# Fitting a nanobody to a bacterial DUF952 protein

The surface this nanobody covered on its target, a bacterial DUF952 domain-containing protein, consisted mostly of loops and helices. It included an acidic loop, a pair of helical leucines with an arginine nearby, and a stretch bearing a threonine, another arginine and a glutamate.

Target sequence: MTSAPDPAPAAPGAEAAEAAEDRPLWHLAEEVHWQEALRAGSYERSTRGASLAEVGFIHASWPEQLPGVAKLLYARAAEPLVVLEIDPRALAQAGVEVREEPGDPDDPASPLFPHLYGPLPVAAVTRTRPAAVQKGWLDLGPWQDVAAC

Starting nanobody: EVQLVESGGGLVQPGGSLRLSCAASGRPVDLLTMAWYRQAPGKGRELVAGISGEIYTKYADSVKGRFTISRDNAKNTLYLQMNSLRPEDTAVYYCAATRMGGLGTSFYNPNSFKYWGQGTLVTVSS

Co-folded model of the target and the binder:
Amino acid sequence: MTSAPDPAPAAPGAEAAEAAEDRPLWHLAEEVHWQEALRAGSYERSTRGASLAEVGFIHASWPEQLPGVAKLLYARAAEPLVVLEIDPRALAQAGVEVREEPGDPDDPASPLFPHLYGPLPVAAVTRTRPAAVQKGWLDLGPWQDVAAC
Amino acid sequence: EVQLVESGGGLVQPGGSLRLSCAASGRPVDLLTMAWYRQAPGKGRELVAGISGEIYTKYADSVKGRFTISRDNAKNTLYLQMNSLRPEDTAVYYCAATRMGGLGTSFYNPNSFKYWGQGTLVTVSS
Repeated sequence: MTSAPDPAPAAPGAEAAEAAEDRPLWHLAEEVHWQEALRAGSYERSTRGASLAEVGFIHASWPEQLPGVAKLLYARAAEPLVVLEIDPRALAQAGVEVREEPGDPDDPASPLFPHLYGPLPVAAVTRTRPAAVQKGWLDLGPWQDVAAC
Repeated sequence: EVQLVESGGGLVQPGGSLRLSCAASGRPVDLLTMAWYRQAPGKGRELVAGISGEIYTKYADSVKGRFTISRDNAKNTLYLQMNSLRPEDTAVYYCAATRMGGLGTSFYNPNSFKYWGQGTLVTVSS
């Protein structure tokens, strides 16, 4: 008598969800909006300061994607900027859904970006670094830990 | 509150050129995702061209190589340069805008755009 073999491996969606939870996310914020969020406990802006309520999500990226975002959307930004490094486990604990969606919704084959469907708690931001866009290039300063208050 | 006012429409012969302008107020144009739409008689609105950020542009296939979207941040104005005009370009042209939300505004969905101008008529005829 022999037993049947074990069932087929888990679906690919489960694997993708776990990988997303392990990678840090980056968001390019205006420093003034990050300072507002530190006081309020929650960051509720998307690209170039647009409100979460109007856009429906916070546009984030994986670290390797941020230089491209800066070149396309921030090349003439004069305001002080800061990169927020976001812990996806802290987002999950706060109930903030992260969807990997095409950067161009008119082209489903375009690269995927992580979108946060909910407010970003300050507690989910592990560290920050100053940023500027110089002649279309993202220029980053040193990391700073977010102090608990 | 964003307000948009188009100008520059008119009558032009086939093969001719026009430049449309859209004066924006209430928000700097470099913080908006903007588009030109057009509506021919008896047809729905369709995208002509869109712009977001510094260099992210999109064009309908029917206008590629003939039309150019651009903006002047100092004048807070969006432009559409239309060259090699054809009779099928005859339409009311609308300026549309919404707040920038990343790369990823759907330019082909008019519901992406919260603010609309009154339109300017372009007629291409002999």

All structures and binding outcomes here were computed rather than measured. Numbering runs sequentially along each chain, without an antibody scheme. Each step edited the parent sequence, meaning the best nanobody up to that point.

## Step 1: Glu54Asp and Ile55Leu

In the binder's CDR2, Glu54 made a backbone hydrogen bond to target Leu72, lay against target Ala75 and formed a salt bridge with target Arg76. Its neighbour Ile55 rested on Leu72.

Predicted affinity was lower after these edits. Asp54 kept the same contacts, and Leu55 reached target Lys71 as well as Leu72, so the contacts did not explain the loss.

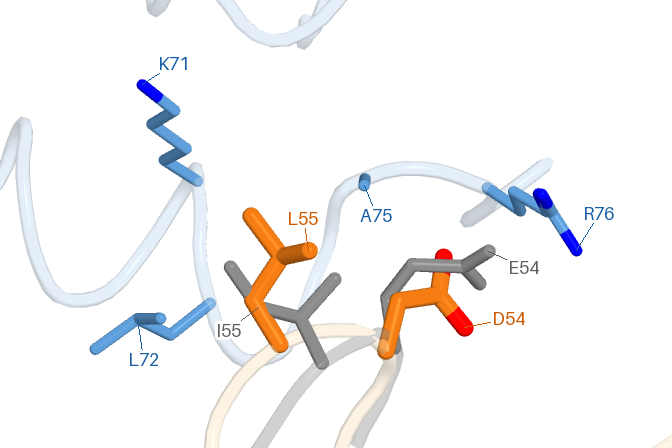
Glu54Asp and Ile55Leu beside target Lys71, Leu72, Ala75 and Arg76, with old side chains gray, new ones orange and target residues blue. Each close-up shows one of several predicted models, with close polar atoms joined by dashes; the discussion ignores those that don't recur across predictions.

## Step 2: Gly101Met and Ser106Tyr

In CDR3, Gly101 grazed target Thr47, Val55, Phe57 and His59, while Ser106 touched target Pro105 and hydrogen-bonded to Asp106.

The variant scored far below the parent sequence and could not be placed reliably on the target. Both edits added considerable bulk, so either might have crowded the interface.

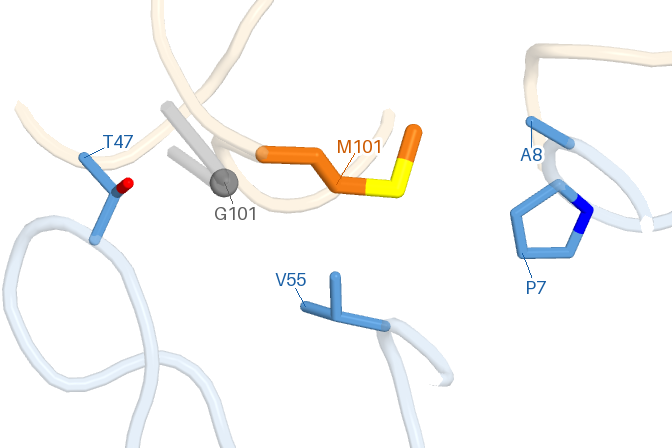
Gly101Met, with target residues including Thr47 and Val55.

## Step 3: Leu103Phe, Gly104Ser and Tyr108Leu

Binder Leu103 sat against target Leu72, Leu73 and Phe113. Further along CDR3, Gly104 shared a backbone hydrogen bond with target Gly103, and Tyr108 leaned on target Asp106.

Predicted binding was sharply reduced, and no dependable complex emerged. A rigid ring may have fitted poorly at position 103, but the three effects could not be separated.

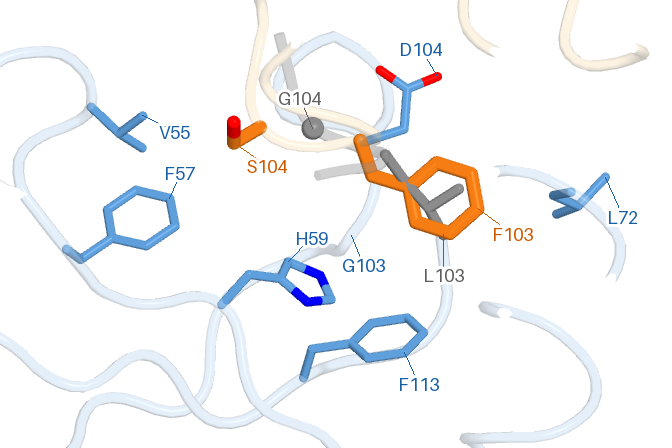
Leu103Phe and Gly104Ser, with target residues including Leu72, Gly103 and Phe113.

## Step 4: Leu31Phe, Ile55Val and Ser106Ile

These edits spanned all three CDRs. Leu31 lay along target Arg48, Ile55 met target Leu72, and Ser106 contacted target Pro105 and Asp106.

Together they were predicted to weaken binding greatly. Isoleucine lacks serine's hydrogen-bonding hydroxyl, but with the binding geometry uncertain, the cause remained open.

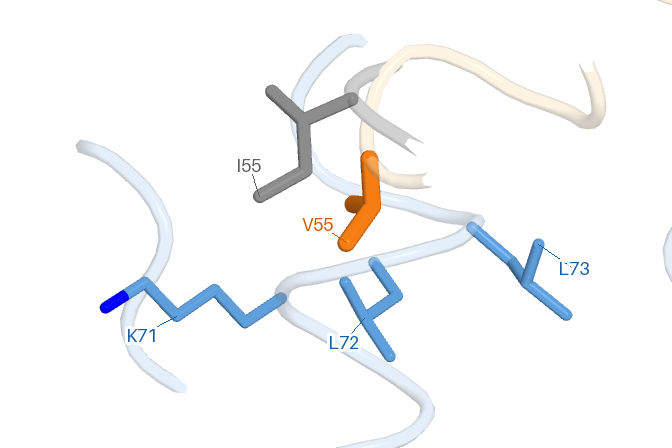
Ile55Val, overlaid on the parent's pose, near target Lys71, Leu72 and Leu73.

## Step 5: Lys58Gly, Ser106Gly and Tyr108Arg

All three original residues faced the target's acidic loop. Lys58 in CDR2 formed salt bridges with target Asp104 and Asp106, and binder Ser106 and Tyr108 also engaged Asp106.

Predicted affinity was much lower, again without a trustworthy pose. The glycines removed a complementary charge and a hydroxyl, which the new arginine perhaps could not replace.

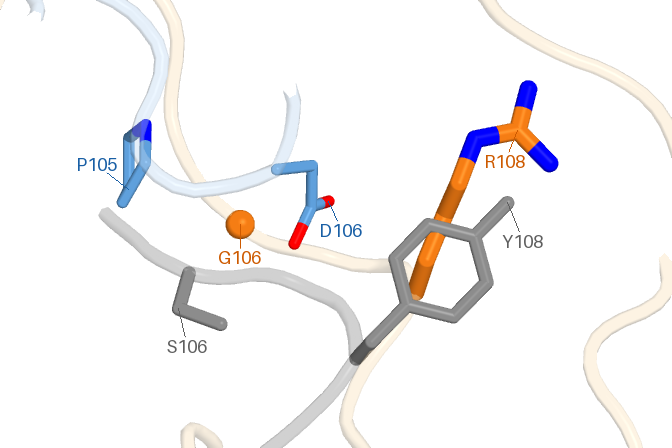
Ser106Gly and Tyr108Arg next to target Pro105 and Asp106.

## Step 6: Arg99Phe and Tyr108Ile

Arg99 in CDR3 touched target Ala50 and formed a salt bridge with target Glu54. Tyr108 rested on target Asp106.

Predicted binding improved, and both edits entered the parent sequence. Phe99 lay against target Glu54, which now paired with Arg27 of the binder's CDR1. Ile108 kept the Asp106 contact and added a hydrogen bond from its backbone. The gain could have come from either site, since one added nonpolar surface while the glutamate stayed paired, and the other seemed to seat the backbone better.

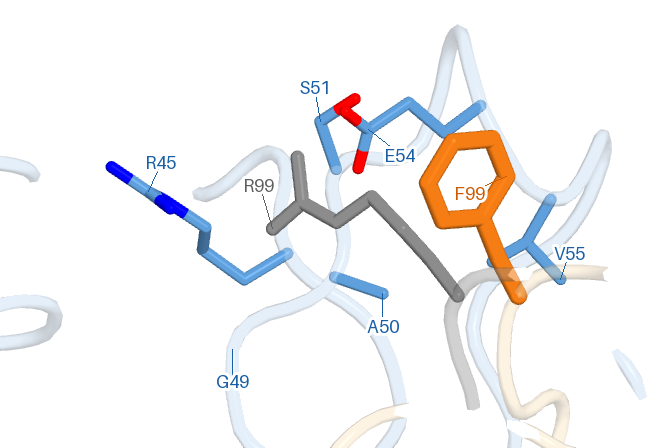
Arg99Phe, with target residues including Ala50, Glu54 and Val55.

## Step 7: Phe99Tyr and Ile108Gly

The same positions changed again, with Phe99 starting against target Glu54 and Ile108 against target Asp106.

This pair scored below the parent sequence. Tyr99 touched target Ala50 and Glu54, but the salt bridge from binder Arg27 disappeared. Gly108 retained only the backbone hydrogen bond. The missing ion pair, the missing side chain or both probably accounted for the drop.

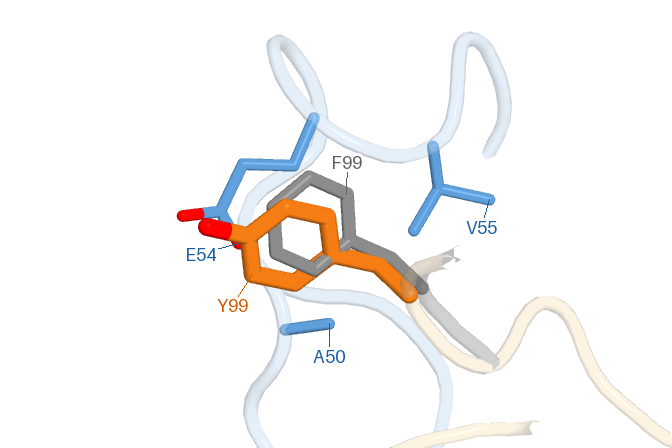
Phe99Tyr near target Ala50, Glu54 and Val55.

## Step 8: Thr33Val, Tyr56Leu and Lys114Val

Thr33 in CDR1 had no consistent target contact. Tyr56 in CDR2 hydrogen-bonded to target Asp104, and Lys114 in CDR3 to the backbone of target Glu54.

Predicted affinity was higher, so all three were carried forward. Leu56 settled against target Leu72, neither valine engaged the target steadily, and binder Met100 left target Leu73. The leucine pairing may have helped, or the valines may have shaped the loops indirectly.

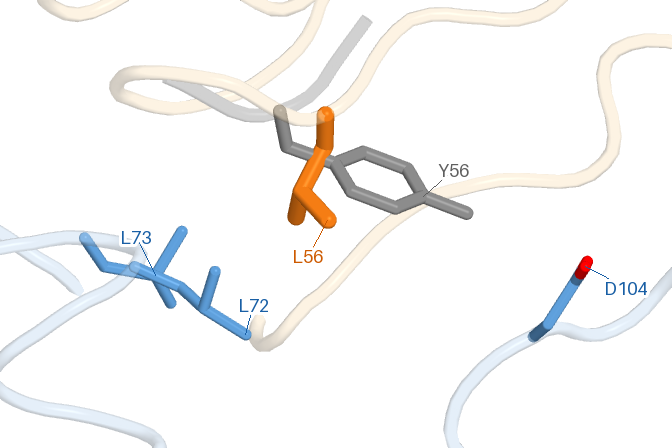
Tyr56Leu with target Leu72, Leu73 and Asp104.

## Step 9: Arg27Trp and Glu54Ile

Binder Arg27 formed a salt bridge with target Glu54. The binder's own Glu54 formed another with target Arg76 and also contacted Leu72 and Ala75.

The edits were predicted to weaken binding severely. Trp27 only brushed target Gly49 and Ala50, Ile54 scarcely reached Leu72, and CDR3 contacts around target Thr47 shifted. Losing two complementary charges was the likely cause.

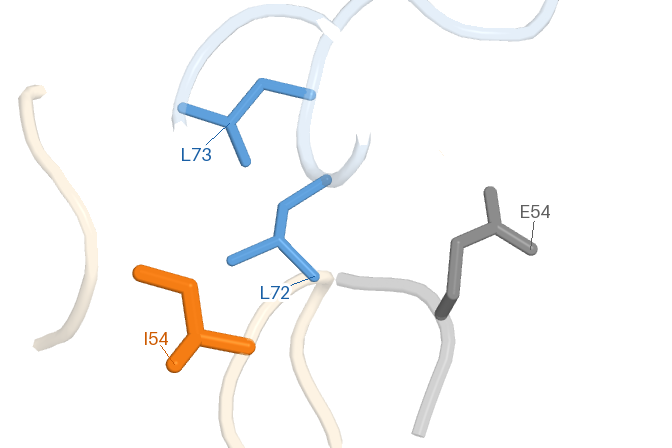
Glu54Ile near target Leu72 and Leu73, with the parent overlaid on the variant's pose.

## Step 10: Arg27His and Ser106Lys

In the parent sequence, Arg27 paired with target Glu54, and Ser106 hydrogen-bonded to target Asp106.

Predicted binding was greatly reduced. His27 found no lasting partner, and Lys106 lay on target Pro105 instead of bonding to Asp106. Binder Leu56, Met100 and Gly102 also lost contacts. Histidine is shorter than arginine and mostly neutral, which plausibly made it a poor partner for the glutamate.

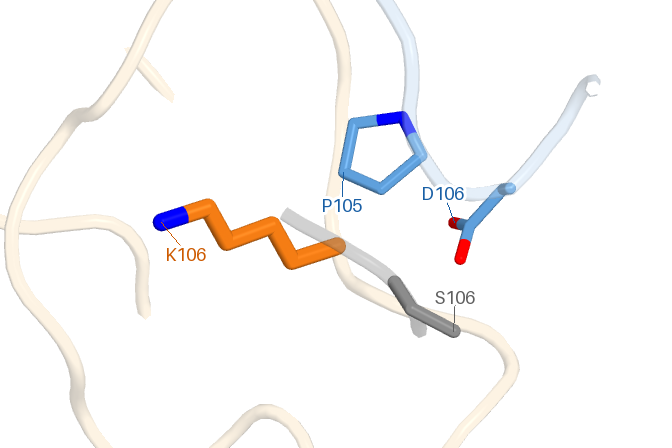
Ser106Lys beside target Pro105 and Asp106.

## Step 11: Gly101Val and Ile108Asn

Gly101 skimmed target Ser46, Thr47, Val55, Phe57 and His59. Ile108 both rested on target Asp106 and hydrogen-bonded to it.

The result scored far below the parent sequence. Val101 pressed against target Val55 and Phe57, binder Met100 moved from target Thr47 to Leu73, and Asn108 hardly met Asp106. Valine may have displaced the loop despite its added contacts, although the loss at position 108 could equally have been responsible.

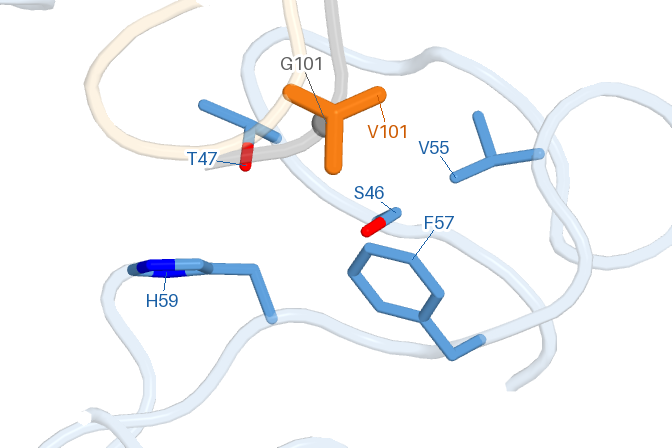
Gly101Val among target Ser46, Thr47, Val55, Phe57 and His59.

## Step 12: Phe99Ile and Ser106Lys

Phe99 lay against target Glu54, while Ser106 held its hydrogen bond to target Asp106.

Predicted binding was essentially unchanged, and the parent sequence stayed. Ile99 made only glancing contact with target Ala50 and Val55, Lys106 again met Pro105, and binder Asp30 gained a salt bridge with target Arg48. Step 10 had shared both Lys106 and the contact losses at binder Leu56, Met100 and Gly102. That pointed to Arg27His as the likelier problem there, though neither edit was tested alone.

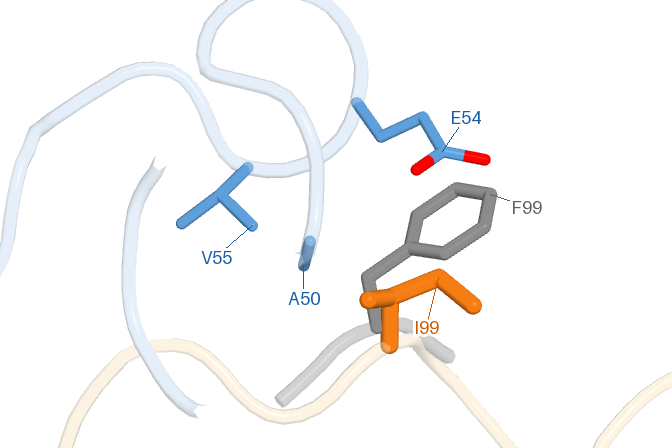
Phe99Ile alongside target Ala50, Glu54 and Val55.

## Step 13: Ser52Leu and Gly104Ser

Ser52 in CDR2 had no stable target contact, and Gly104 by now only brushed target Gly103 and Pro105.

These edits were predicted to strengthen binding, and both were kept. Ser104 made a backbone hydrogen bond with target Gly103 and another hydrogen bond with His115, while Leu52 lightly touched target Leu73. Binder Leu56 lost contact with target Leu72, as did Leu103 with target Phe113. The new polar bonds offered the clearest explanation, though Leu52 may have contributed.

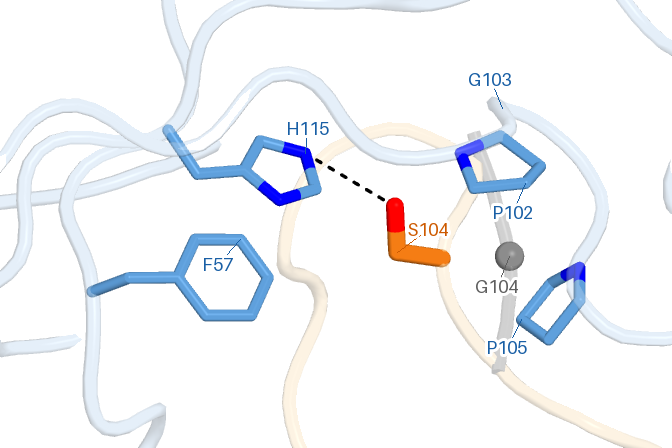
Gly104Ser with target Phe57, Pro102, Gly103, Pro105 and His115.

## Step 14: Leu31Tyr, Gly102Arg and Leu103Asp

Leu31 rested on target Arg48, the Gly102 backbone hydrogen-bonded to target Thr47, and Leu103 covered target Leu72 and Leu73.

Predicted affinity was far lower, and the pose was unresolved. Placing a carboxylate against two leucines was probably costly, and arginine may not have fitted where glycine had been.

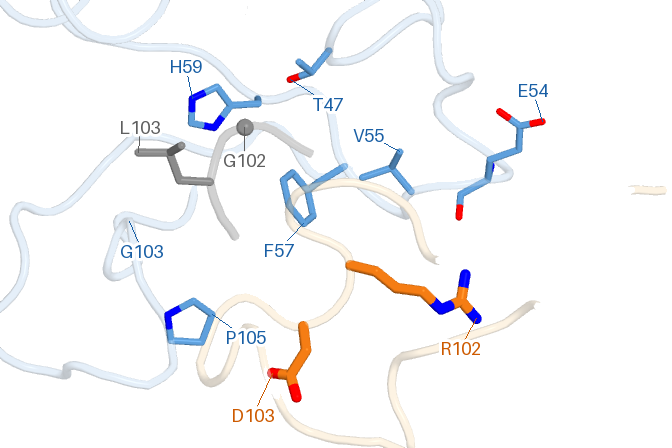
Leu103Asp and Gly102Arg, overlaid on the parent's pose, with target residues including Thr47, Val55, Phe57 and His59.

## Step 15: Thr57Ile and Ile108Leu

Thr57 in CDR2 made no persistent target contact, whereas Ile108 engaged target Asp106.

The variant scored about level with the parent sequence and was not adopted. Ile57 likewise found no steady partner, and Leu108 reproduced both the packing and the backbone hydrogen bond, suggesting that either aliphatic side chain suited the site.

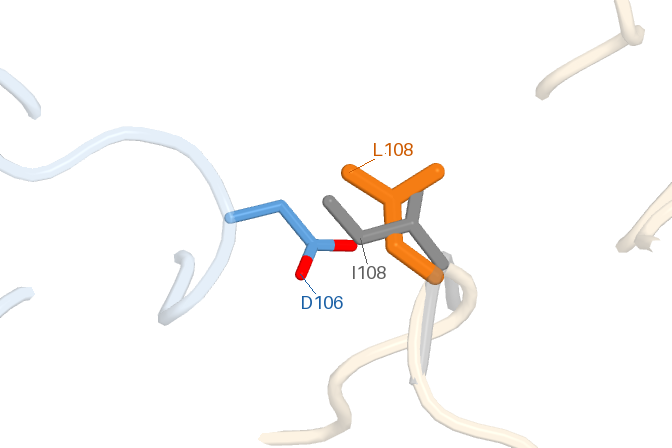
Ile108Leu next to target Asp106.

## What the predictions favored

The best design came from step 13 and scored far above the starting nanobody. It carried Thr33Val, Ser52Leu, Tyr56Leu, Arg99Phe, Gly104Ser, Tyr108Ile and Lys114Val.

Final nanobody: EVQLVESGGGLVQPGGSLRLSCAASGRPVDLLVMAWYRQAPGKGRELVAGILGEILTKYADSVKGRFTISRDNAKNTLYLQMNSLRPEDTAVYYCAATFMGGLSTSFINPNSFVYWGQGTLVTVSS

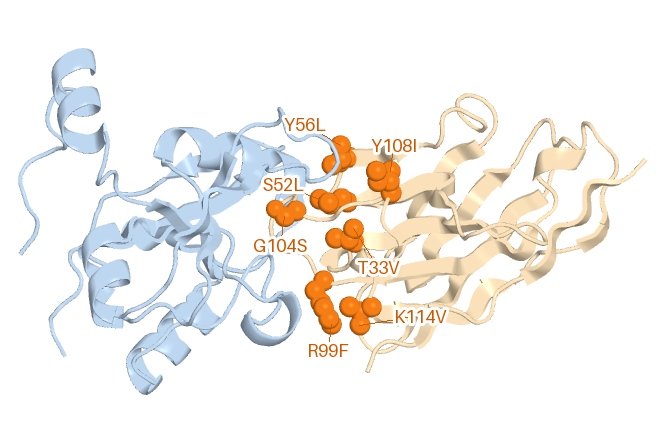
The final complex, with the target pale blue, the binder pale orange and side chains that differ from the start as orange spheres.

In this confidently modelled interface, the predictions favored complementary charges at three sites: binder Arg27 with target Glu54, binder Glu54 with target Arg76, and binder Lys58 with target Asp104 and Asp106. Nonpolar side chains supplied much of the packing, with binder Ile55 and Leu103 on the target's leucine pair, and binder Leu31 and Met100 on target Arg48.

In CDR3, the predictions favored glycines at 101 and 102 near target Thr47, and a small hydrogen-bonding serine at 104 facing target His115. Binder residues 106 to 108 gathered around target Asp106, with isoleucine or leucine suiting 108. Phenylalanine served at 99, although isoleucine was tolerated there alongside Lys106.

Every step combined edits, so the cautions are inferences. The predictions argued against removing the three paired charges, adding bulk at 101 or 102, putting a ring or a charge at 103, and giving up the nonpolar side chain at 108.